# A minibinder interface on N-alpha-acetyltransferase 20

The starting design was a 66-residue minibinder whose three helices lay against a mostly helical face of metazoan N-alpha-acetyltransferase 20. All structures and binding outcomes here were computed, and none was checked by experiment.

Target: MTSLRAFTCDDLFCFNNINLDPLTETYGIPFYLQYLAHWPEYFIVAEAPGGELMGYIMGKAEGSVAREEWHGHVTALSVAPEFRRLGLAAKLMELLEEISERKGGFFVDLFVRVSNQVAVNMYKQLGYSVYRTVLEYYSASNGEPDEDAYDMRKALSRDTEKKSIIPLPHPVRPEDIE

Starting design: QRERIEKIREYFKNFNKEQLRRVIEFLEELRAELDKRKDEEYSKDIREFITLMLKELEKRLKELEQ

This is the structural model for those sequences.
């Protein structure tokens, strides 16, 4: 039986074996501690009966309430390869969306590489749509060109007219995102 | 605990002095923010973990300065 529980500090070290390679990851333990400190309710791990970590979701609440931009944000979603196709990603996303609803958010958003069509299609099946393209959001290493991101959104119940997901016609630069 | 110490040392073993200083500064700021929420049960373990990390990172930095 898979269990969903709050992420703890000790999980950071098991987590590093699955998802955090110091040679390829620009974000390390301090990055994740920031989320655990500020948005612990958004940091959820899926655990197998033997204690093995199956996947996790990490996010935050951000944005202007006055401008109807208060929302949940998915910063990271990862499911270990051997546990994929069990609907775990959908469960983790649903939980973050429920938390965002309780906090009064208008939508949930996330960024994804434009080349990652598997993930793009998965988010579309979960009710997300492309809101805008963000130029050169992902930095490349080894002199390769930077990669664009899709900014994908799903409206929450507070956005009764679904204004938050009306797509923007023009790409933006990363520095222009509030 | 002792397991945490060993894992902290392993994670940071290849960090250079500049990287260690930046992490120490970041952790000190984060702990200061968490100290404003010390009444909340969830923050206790995180604050203890950060304090342990700071102790081990400062020790490692001193070793590299020899």
């Amino acid at each position: 039986m898979t269990s969903l529980r709050a992420f703890t500090c000790d999980d950071l070290f098991c987590f590093n074996n699955i998802n955090l390679d110091p040679l390829t990851e620009t974000y390390g333990i301090p990055f994740y501690l920031q989320y655990l400190a500020h948005w612990p309710e958004y940091f959820i791990v899926a655990e197998a009966p033997g204690g093995e970590l199956m996947g996790y979701i990490m996010g935050k609440a951000e944005g202007s309430v006055a401008r109807e931009e208060w929302h949940g944000h998915v910063t990271a979603l990862s499911v270990a390869p051997e546990f994929r196709r069990l609907g775990l990603a959908a469960k983790l996303m649903e939980l973050l969306e429920e938390i965002s609803e309780r906090k009064g958010g208008f939508f949930v958003d996330l960024f994804v590489r434009v080349s990652n069509q598997v993930a793009v299609n998965m988010y579309k099946q979960l009710g997300y749509s492309v809101y805008r393209t963000v130029l050169e959001y992902y930095s490349a290493s080894n002199g390769e060109p930077d990669e664009d991101a899709y900014d994908m959104r799903k409206a929450l119940s507070r956005d009764t007219e679904k204004k938050s997901i009306i797509p923007l016609p023009h790409p933006v630069r990363p520095e222009d995102i509030e | 605990q002792r397991e945490r110490i060993e894992k902290i040392r392993e994670y940071f073993k290849n960090f250079n002095k500049e990287q260690l200083r930046r992490v120490i500064e970041f952790l000190e700021e984060l702990r200061a923010e968490l100290d404003k929420r010390k009444d909340e049960e969830y923050s206790k373990d995180i604050r203890e973990f950060i304090t342990l990390m700071l102790k081990e990172l400062e020790k490692r930095l001193k070793e590299l300065e020899q």

The binder's Leu30, Ile46, Phe49 and Met53 covered a largely hydrophobic patch that included target Cys9, Phe13, Ile29, Leu33, Leu36 and Ala37. At the edges, binder Arg4 formed a salt bridge with target Asp10, and binder Glu33 hydrogen-bonded to target His38. Below, residues belong to the binder unless marked as the target's.

## Helix 2 and the surface near target Ala37

The first design was K7Y/L30F/R37Q. Lys7 had rested on target Phe13 and Leu30 on target Leu33, Gln34 and Ala37, while Arg37 grazed target Ala37 and His38. Versus the start, it was predicted to bind far worse. No reliable pose emerged, so contacts could not explain the loss.

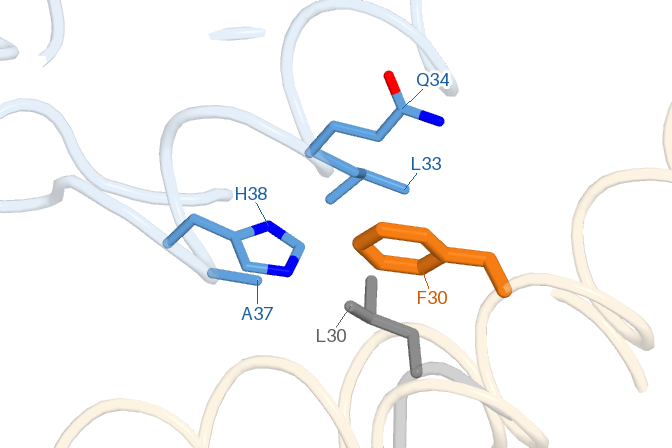
L30F beside target Leu33, Gln34, Ala37 and His38, with the old side chain gray, the new orange and the target blue. Here and below, any dashes link polar atoms that lie close in one sampled model; some don't hold up in repeat predictions, and the text doesn't count them.

V23T/F26Q/Y42H changed Val23 and Phe26, both against target Pro30, and Tyr42, which touched target Pro40 and bonded to the backbone of target Ala37. This variant was a stronger predicted binder and became the working design. Thr23 and Gln26 stayed on the proline, His42 kept the bond, and Phe12 reached target Ile29. Polar groups may have suited these margins, though no edit was isolated.

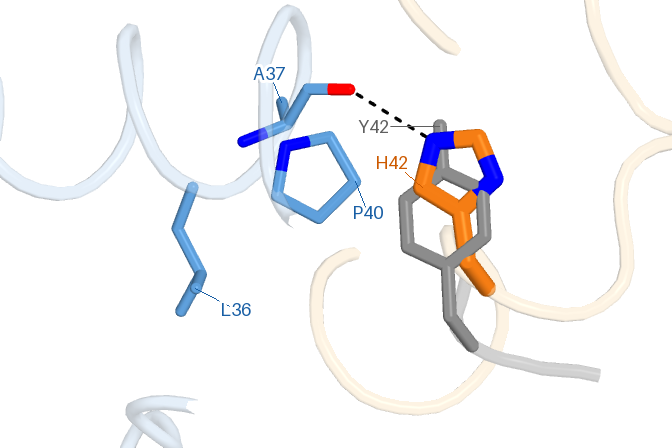
Y42H near target Leu36, Ala37 and Pro40.

K7M/L27F/E33L replaced Lys7 on target Phe13, Leu27 on target Pro30 and Glu33, the partner of target His38. Modelled binding dropped sharply. Phe27 spread onto target Ile29 and Leu33, but Thr23 left target Pro30 and the hydrogen bond at position 33 disappeared. The ring may have displaced helix 2.

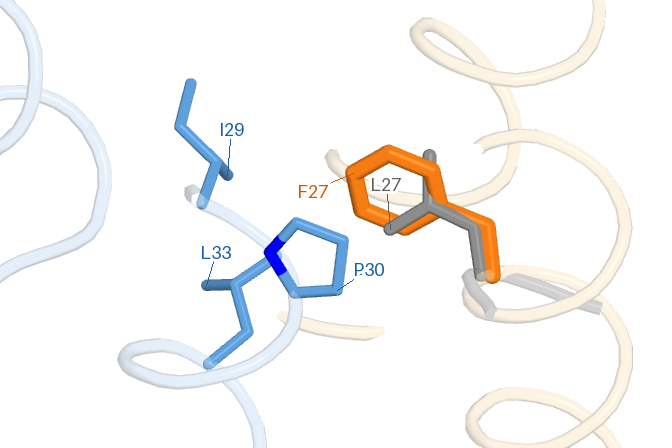
L27F with target Ile29, Pro30 and Leu33.

E33P/H42K/I50M altered Glu33 and His42, bonded to target His38 and Ala37 respectively, and Ile50, which brushed target Leu33. Predicted affinity went down. Both bonds vanished, and neither Lys42 nor Met50 held a contact. Proline, lacking a backbone amide hydrogen, probably also disturbed helix 2.

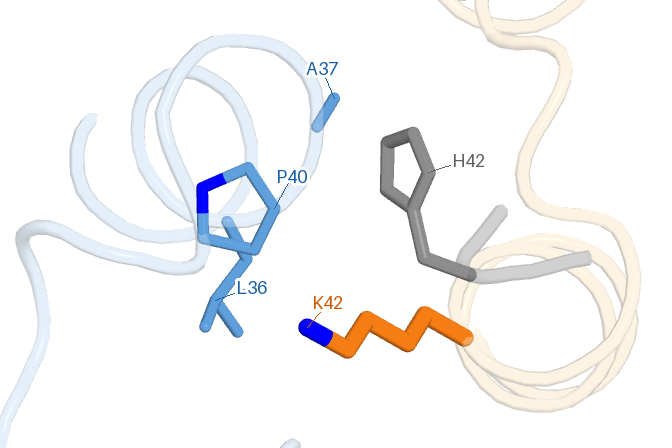
H42K near target Leu36, Ala37 and Pro40.

## Helix 3 and its neighbors

K7Y/I46F/F49W enlarged Lys7 on target Phe13, Ile46 on target Cys9, Leu36 and Ala37, and Phe49 on target Cys9, Phe13 and Leu33. Against the working design, it was expected to bind far worse. Trp49 hydrogen-bonded to target Asp10, but Asp45 came near that like charge, and Phe12 and Thr23 lost their contacts. The added bulk plausibly shifted the binder.

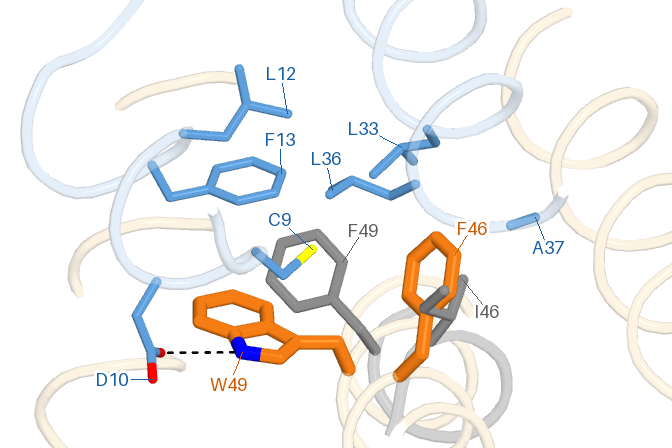
I46F/F49W among target Cys9, Asp10, Phe13, Leu33 and Leu36.

E25K/K36S/S43I changed three residues with no lasting hold on the target. The variant was a stronger binder in the prediction and became the working design. Ile43 settled on target Ala37, Ile50 engaged target Leu33, and Arg37 moved its hydrogen bond from target His38 to the backbone of target Ala37. Isoleucine probably extended the hydrophobic face, though the other edits may have contributed.

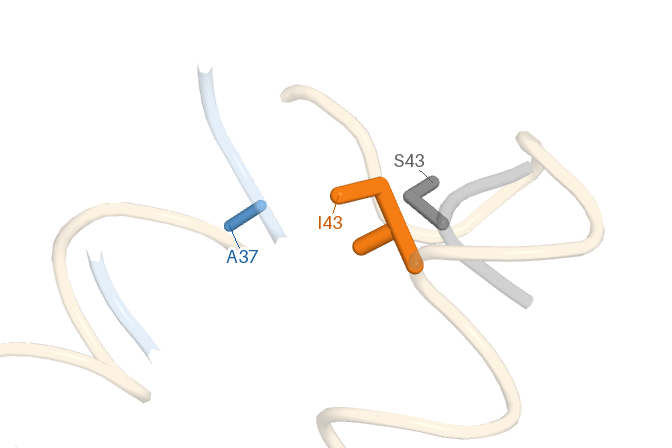
S43I beside target Ala37.

R4Y/R37Y/F49L replaced Arg4, paired with target Asp10, Arg37, bonded to target Ala37, and Phe49 on the hydrophobic patch. Computed binding fell. Tyr4 and Tyr37 hydrogen-bonded to target Asp10 and His38 respectively, while Leu49 touched only target Cys9. A neutral hydrogen bond may have been a poor substitute for the salt bridge.

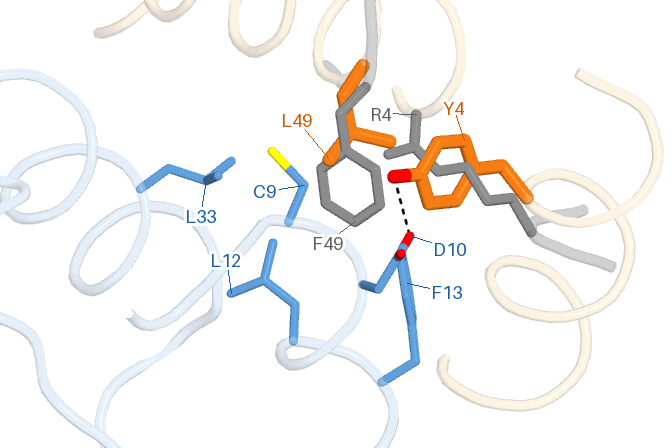
R4Y/F49L with target Cys9, Asp10, Phe13 and Leu33.

## Around target Leu33 and Gln34

R4M/L30Y/M53V changed the salt-bridging Arg4, Leu30 on target Leu33 and Gln34, and Met53 on target Ile29. Predicted affinity was far lower. Tyr30 kept those partners, but Thr23, Gln26 and Glu33 lost their interactions, suggesting that the ring pushed helix 2 away. The salt bridge was also gone, and the shorter Val53 made no stable contact.

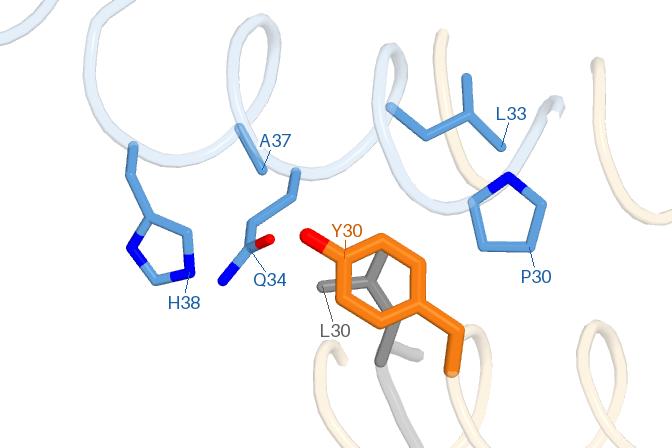
L30Y near target Pro30, Leu33, Gln34 and His38.

Q19E/L30F/F49V altered the noncontacting Gln19 along with Leu30 and Phe49, which shared target Leu33. Versus the working design, it was predicted to bind worse. Phe30 added target Ala37, Val49 lost target Leu33, and Phe12 and Thr23 disengaged. Adding volume on one helix while removing it from another may have tilted the binder.

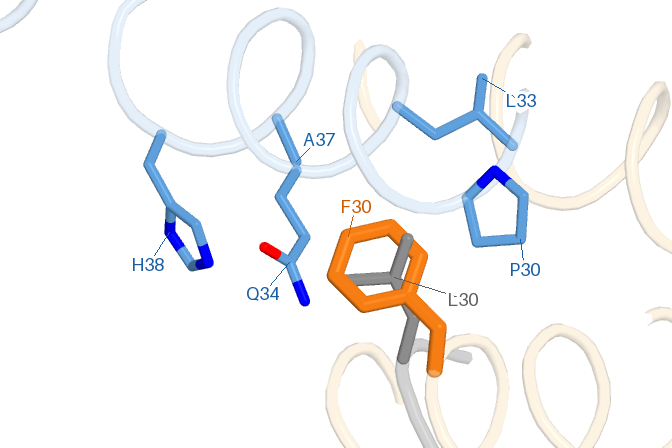
L30F near target Pro30, Leu33, Gln34 and Ala37.

T23V/I46V/F49M edited Thr23 on target Pro30, Ile46 on target Leu36 and Ala37, and Phe49 on the patch. The variant was about level with the working design in predicted binding and was not carried forward. Both valines preserved the earlier contacts, and Met49 covered target Cys9 and Phe13. Modest nonpolar replacements apparently fitted.

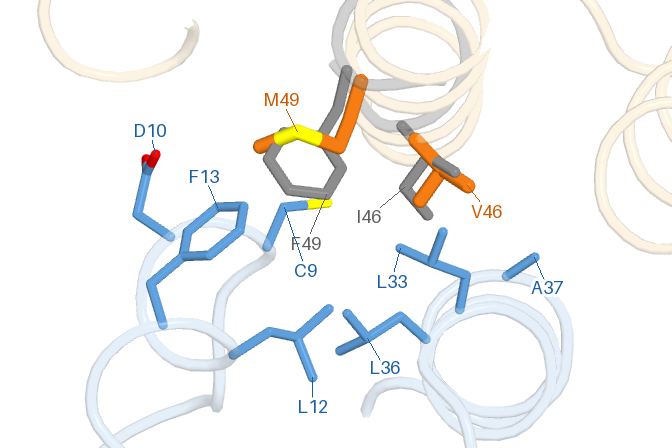
I46V/F49M among target Cys9, Phe13, Leu33, Leu36 and Ala37.

F12W/L30P/D45G replaced Phe12 on target Ile29, Leu30 on target Leu33 and Gln34, and Asp45, which skimmed target Cys9. Modelled binding fell steeply. Trp12 kept its partner, but Pro30 lost target Leu33. Proline and glycine both tend to destabilize helices, which likely added to the cost.

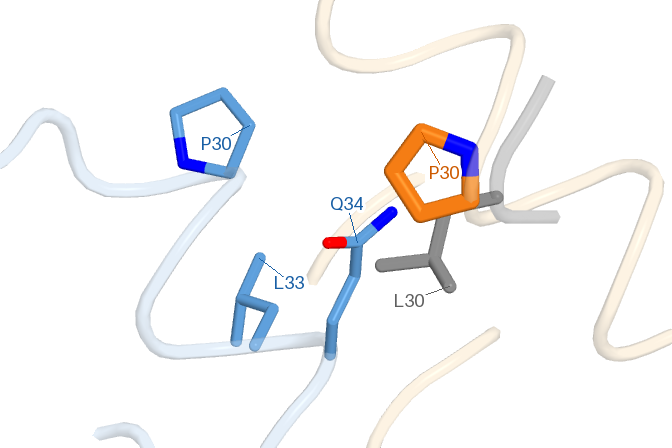
L30P beside target Pro30, Leu33 and Gln34.

## Around target Phe13, Ile29 and Pro30

K7N/N16T/T51N changed Lys7 on target Phe13 and two residues without regular contacts. Predicted affinity was essentially flat, and the working design stood. Asn7 still met target Phe13, suggesting that this contact did not need a positive charge.

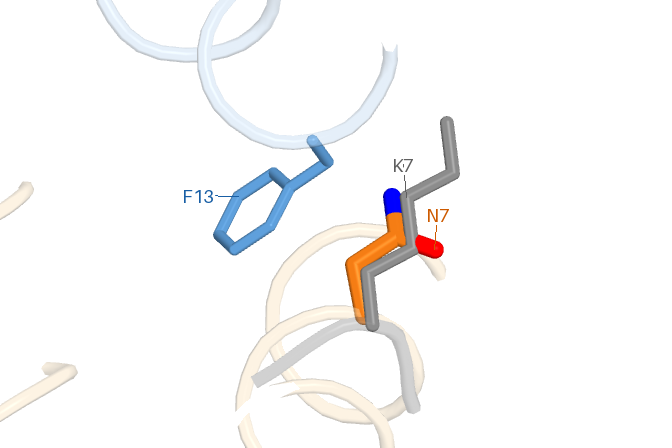
K7N beside target Phe13.

K7Y/L27M/L30Q altered Lys7 on target Phe13, Leu27 on target Pro30, and Leu30 on target Leu33 and Gln34. Compared with the working design, it was computed to bind far worse. Tyr7 kept its partner and Met27 added target Leu33, but Gln30 traded leucine's packing for a hydrogen bond to the backbone of target Pro30. That bond probably could not repay the lost hydrophobic contact.

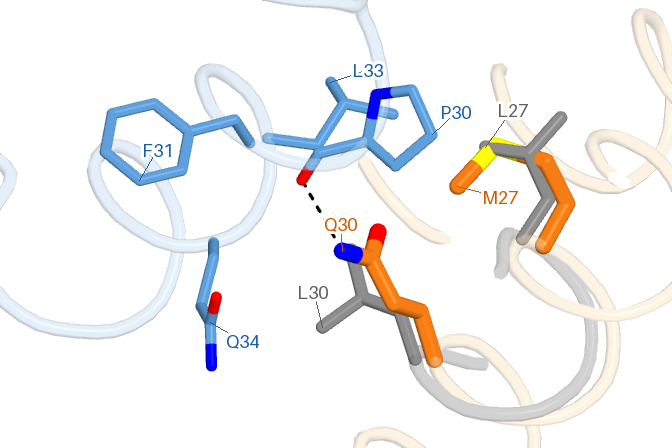
L27M/L30Q with target Pro30, Phe31, Leu33 and Gln34.

K7F/L27F/I43Y put aromatic rings at positions that had touched target Phe13, Pro30 and Ala37 respectively. This variant was a far weaker predicted binder. Phe7 and Phe27 both reached target Ile29, while Thr23, Leu34 and Ile50 came away from the target. The rings seemed to gain contacts at their neighbors' expense.

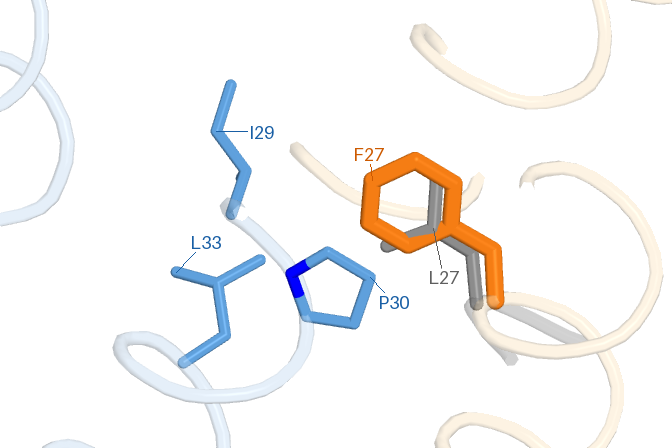
L27F beside target Ile29, Pro30 and Leu33.

K7R/Y11R/Q19E replaced Lys7 on target Phe13, Tyr11 on target Phe13 and Ile29, and the noncontacting Gln19. Modelled binding held roughly steady, and the edits were not kept. Both arginines preserved the packing, presumably through their aliphatic stems, and Arg11 added a hydrogen bond to the backbone of target Leu12.

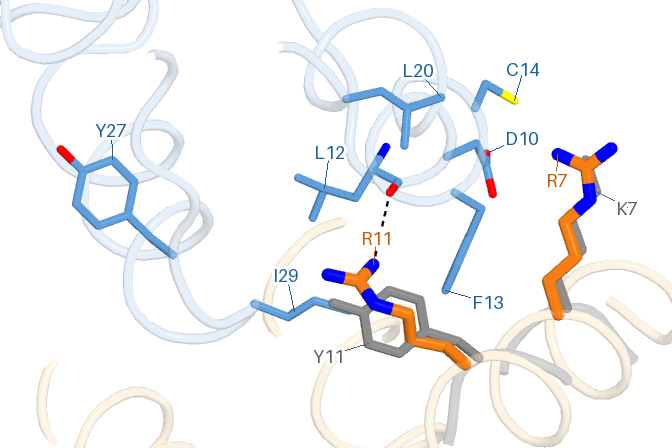
K7R/Y11R near target Leu12, Phe13 and Ile29.

## Helix 3 over target Cys9 and Leu36

N14L/H42N/F49M changed the noncontacting Asn14, His42 at target Ala37 and Pro40, and Phe49 on the patch. Predicted affinity was about unchanged, so the working design stayed. Asn42 lost the backbone bond, while Met49 lay on target Cys9, Asp10 and Phe13. The bond from position 42 therefore appeared dispensable.

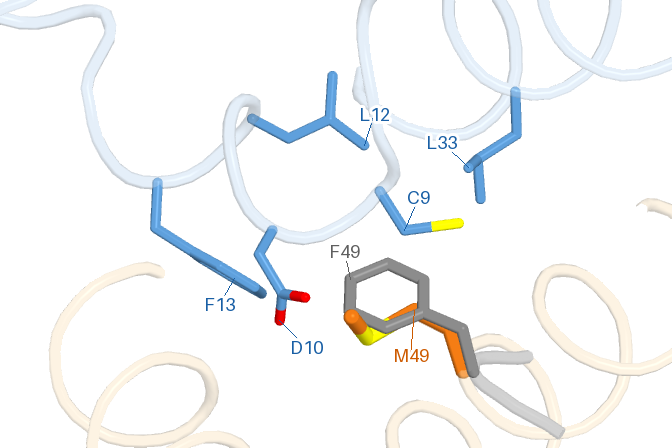
F49M with target Cys9, Asp10, Phe13 and Leu33.

L34M/I46Q/F49L edited Leu34 on target Ala37, Ile46 on target Leu36 and Ala37, and Phe49 again. Versus the working design, it was predicted to bind far worse. Gln46 hydrogen-bonded to the backbone of target Leu36 and Ala37, Met34 made only a glancing contact, and Leu49 missed target Leu33. Burying a polar amide may have cost more than its bonds returned.

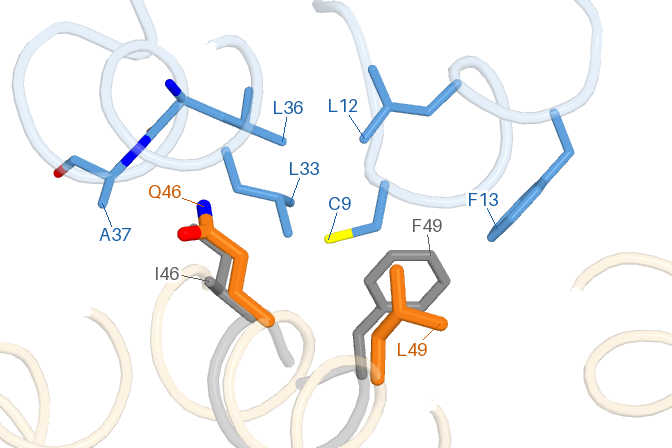
I46Q/F49L among target Cys9, Phe13, Leu33, Leu36 and Ala37.

F12A/F15A/F49L shortened Phe12 on target Ile29, Phe15 at the fringe of target Pro22, and Phe49 on the patch. The variant was little different in predicted binding and was not adopted. Neither alanine held the target, but Leu49 retained target Cys9, Phe13 and Leu33. This suggested that the earlier losses involving F49L owed more to the accompanying edits.

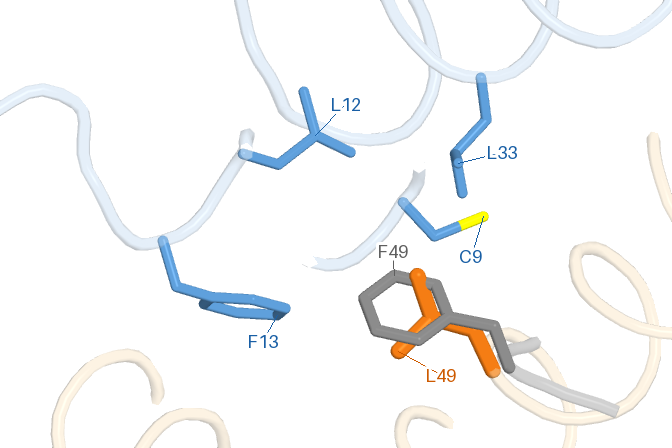
F49L with target Cys9, Leu12, Phe13 and Leu33.

## The whole interface

The best design combined V23T/F26Q/Y42H with E25K/K36S/S43I. It was predicted to bind far better than the start, with a confidently modelled interface.

Final design: QRERIEKIREYFKNFNKEQLRRTIKQLEELRAELDSRKDEEHIKDIREFITLMLKELEKRLKELEQ

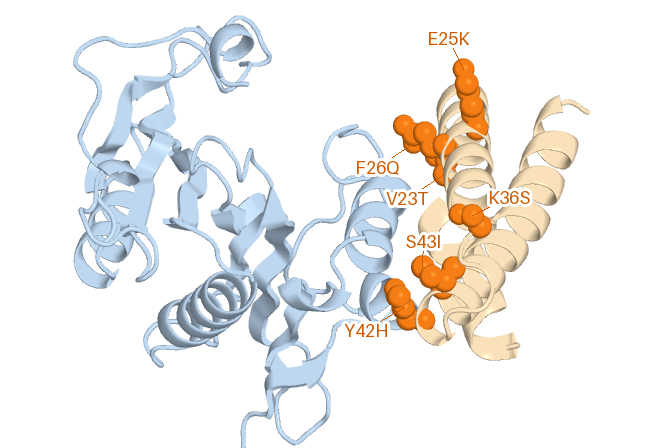
The final complex, with the target pale blue, the binder pale orange and side chains that differ from the start as orange spheres.

The predictions favored a center of medium-sized aliphatic side chains: Leu27 on target Pro30, Leu30 on target Leu33 and Gln34, Ile43 on target Ala37, and isoleucine or valine at 46 on target Leu36. Position 49 accepted phenylalanine, methionine or leucine over target Cys9 and Phe13. Every design that replaced Leu27 or Leu30 fared worse, although edits always came in groups, so individual roles remained inferences.

Around that center, the predictions favored polar residues: Thr23 and Gln26 beside target Pro30, Arg4 at target Asp10, Glu33 at target His38, and Arg37 at the backbone of target Ala37. Arg22, never edited, formed a further salt bridge with target Glu25. Position 7 tolerated lysine, arginine or asparagine, and the rings at 11, 12 and 15 appeared replaceable. The predictions argued against hydrophobic replacements at 7, aromatic rings at 27, 30 or 46, glutamine at 30 or 46, and proline within helix 2.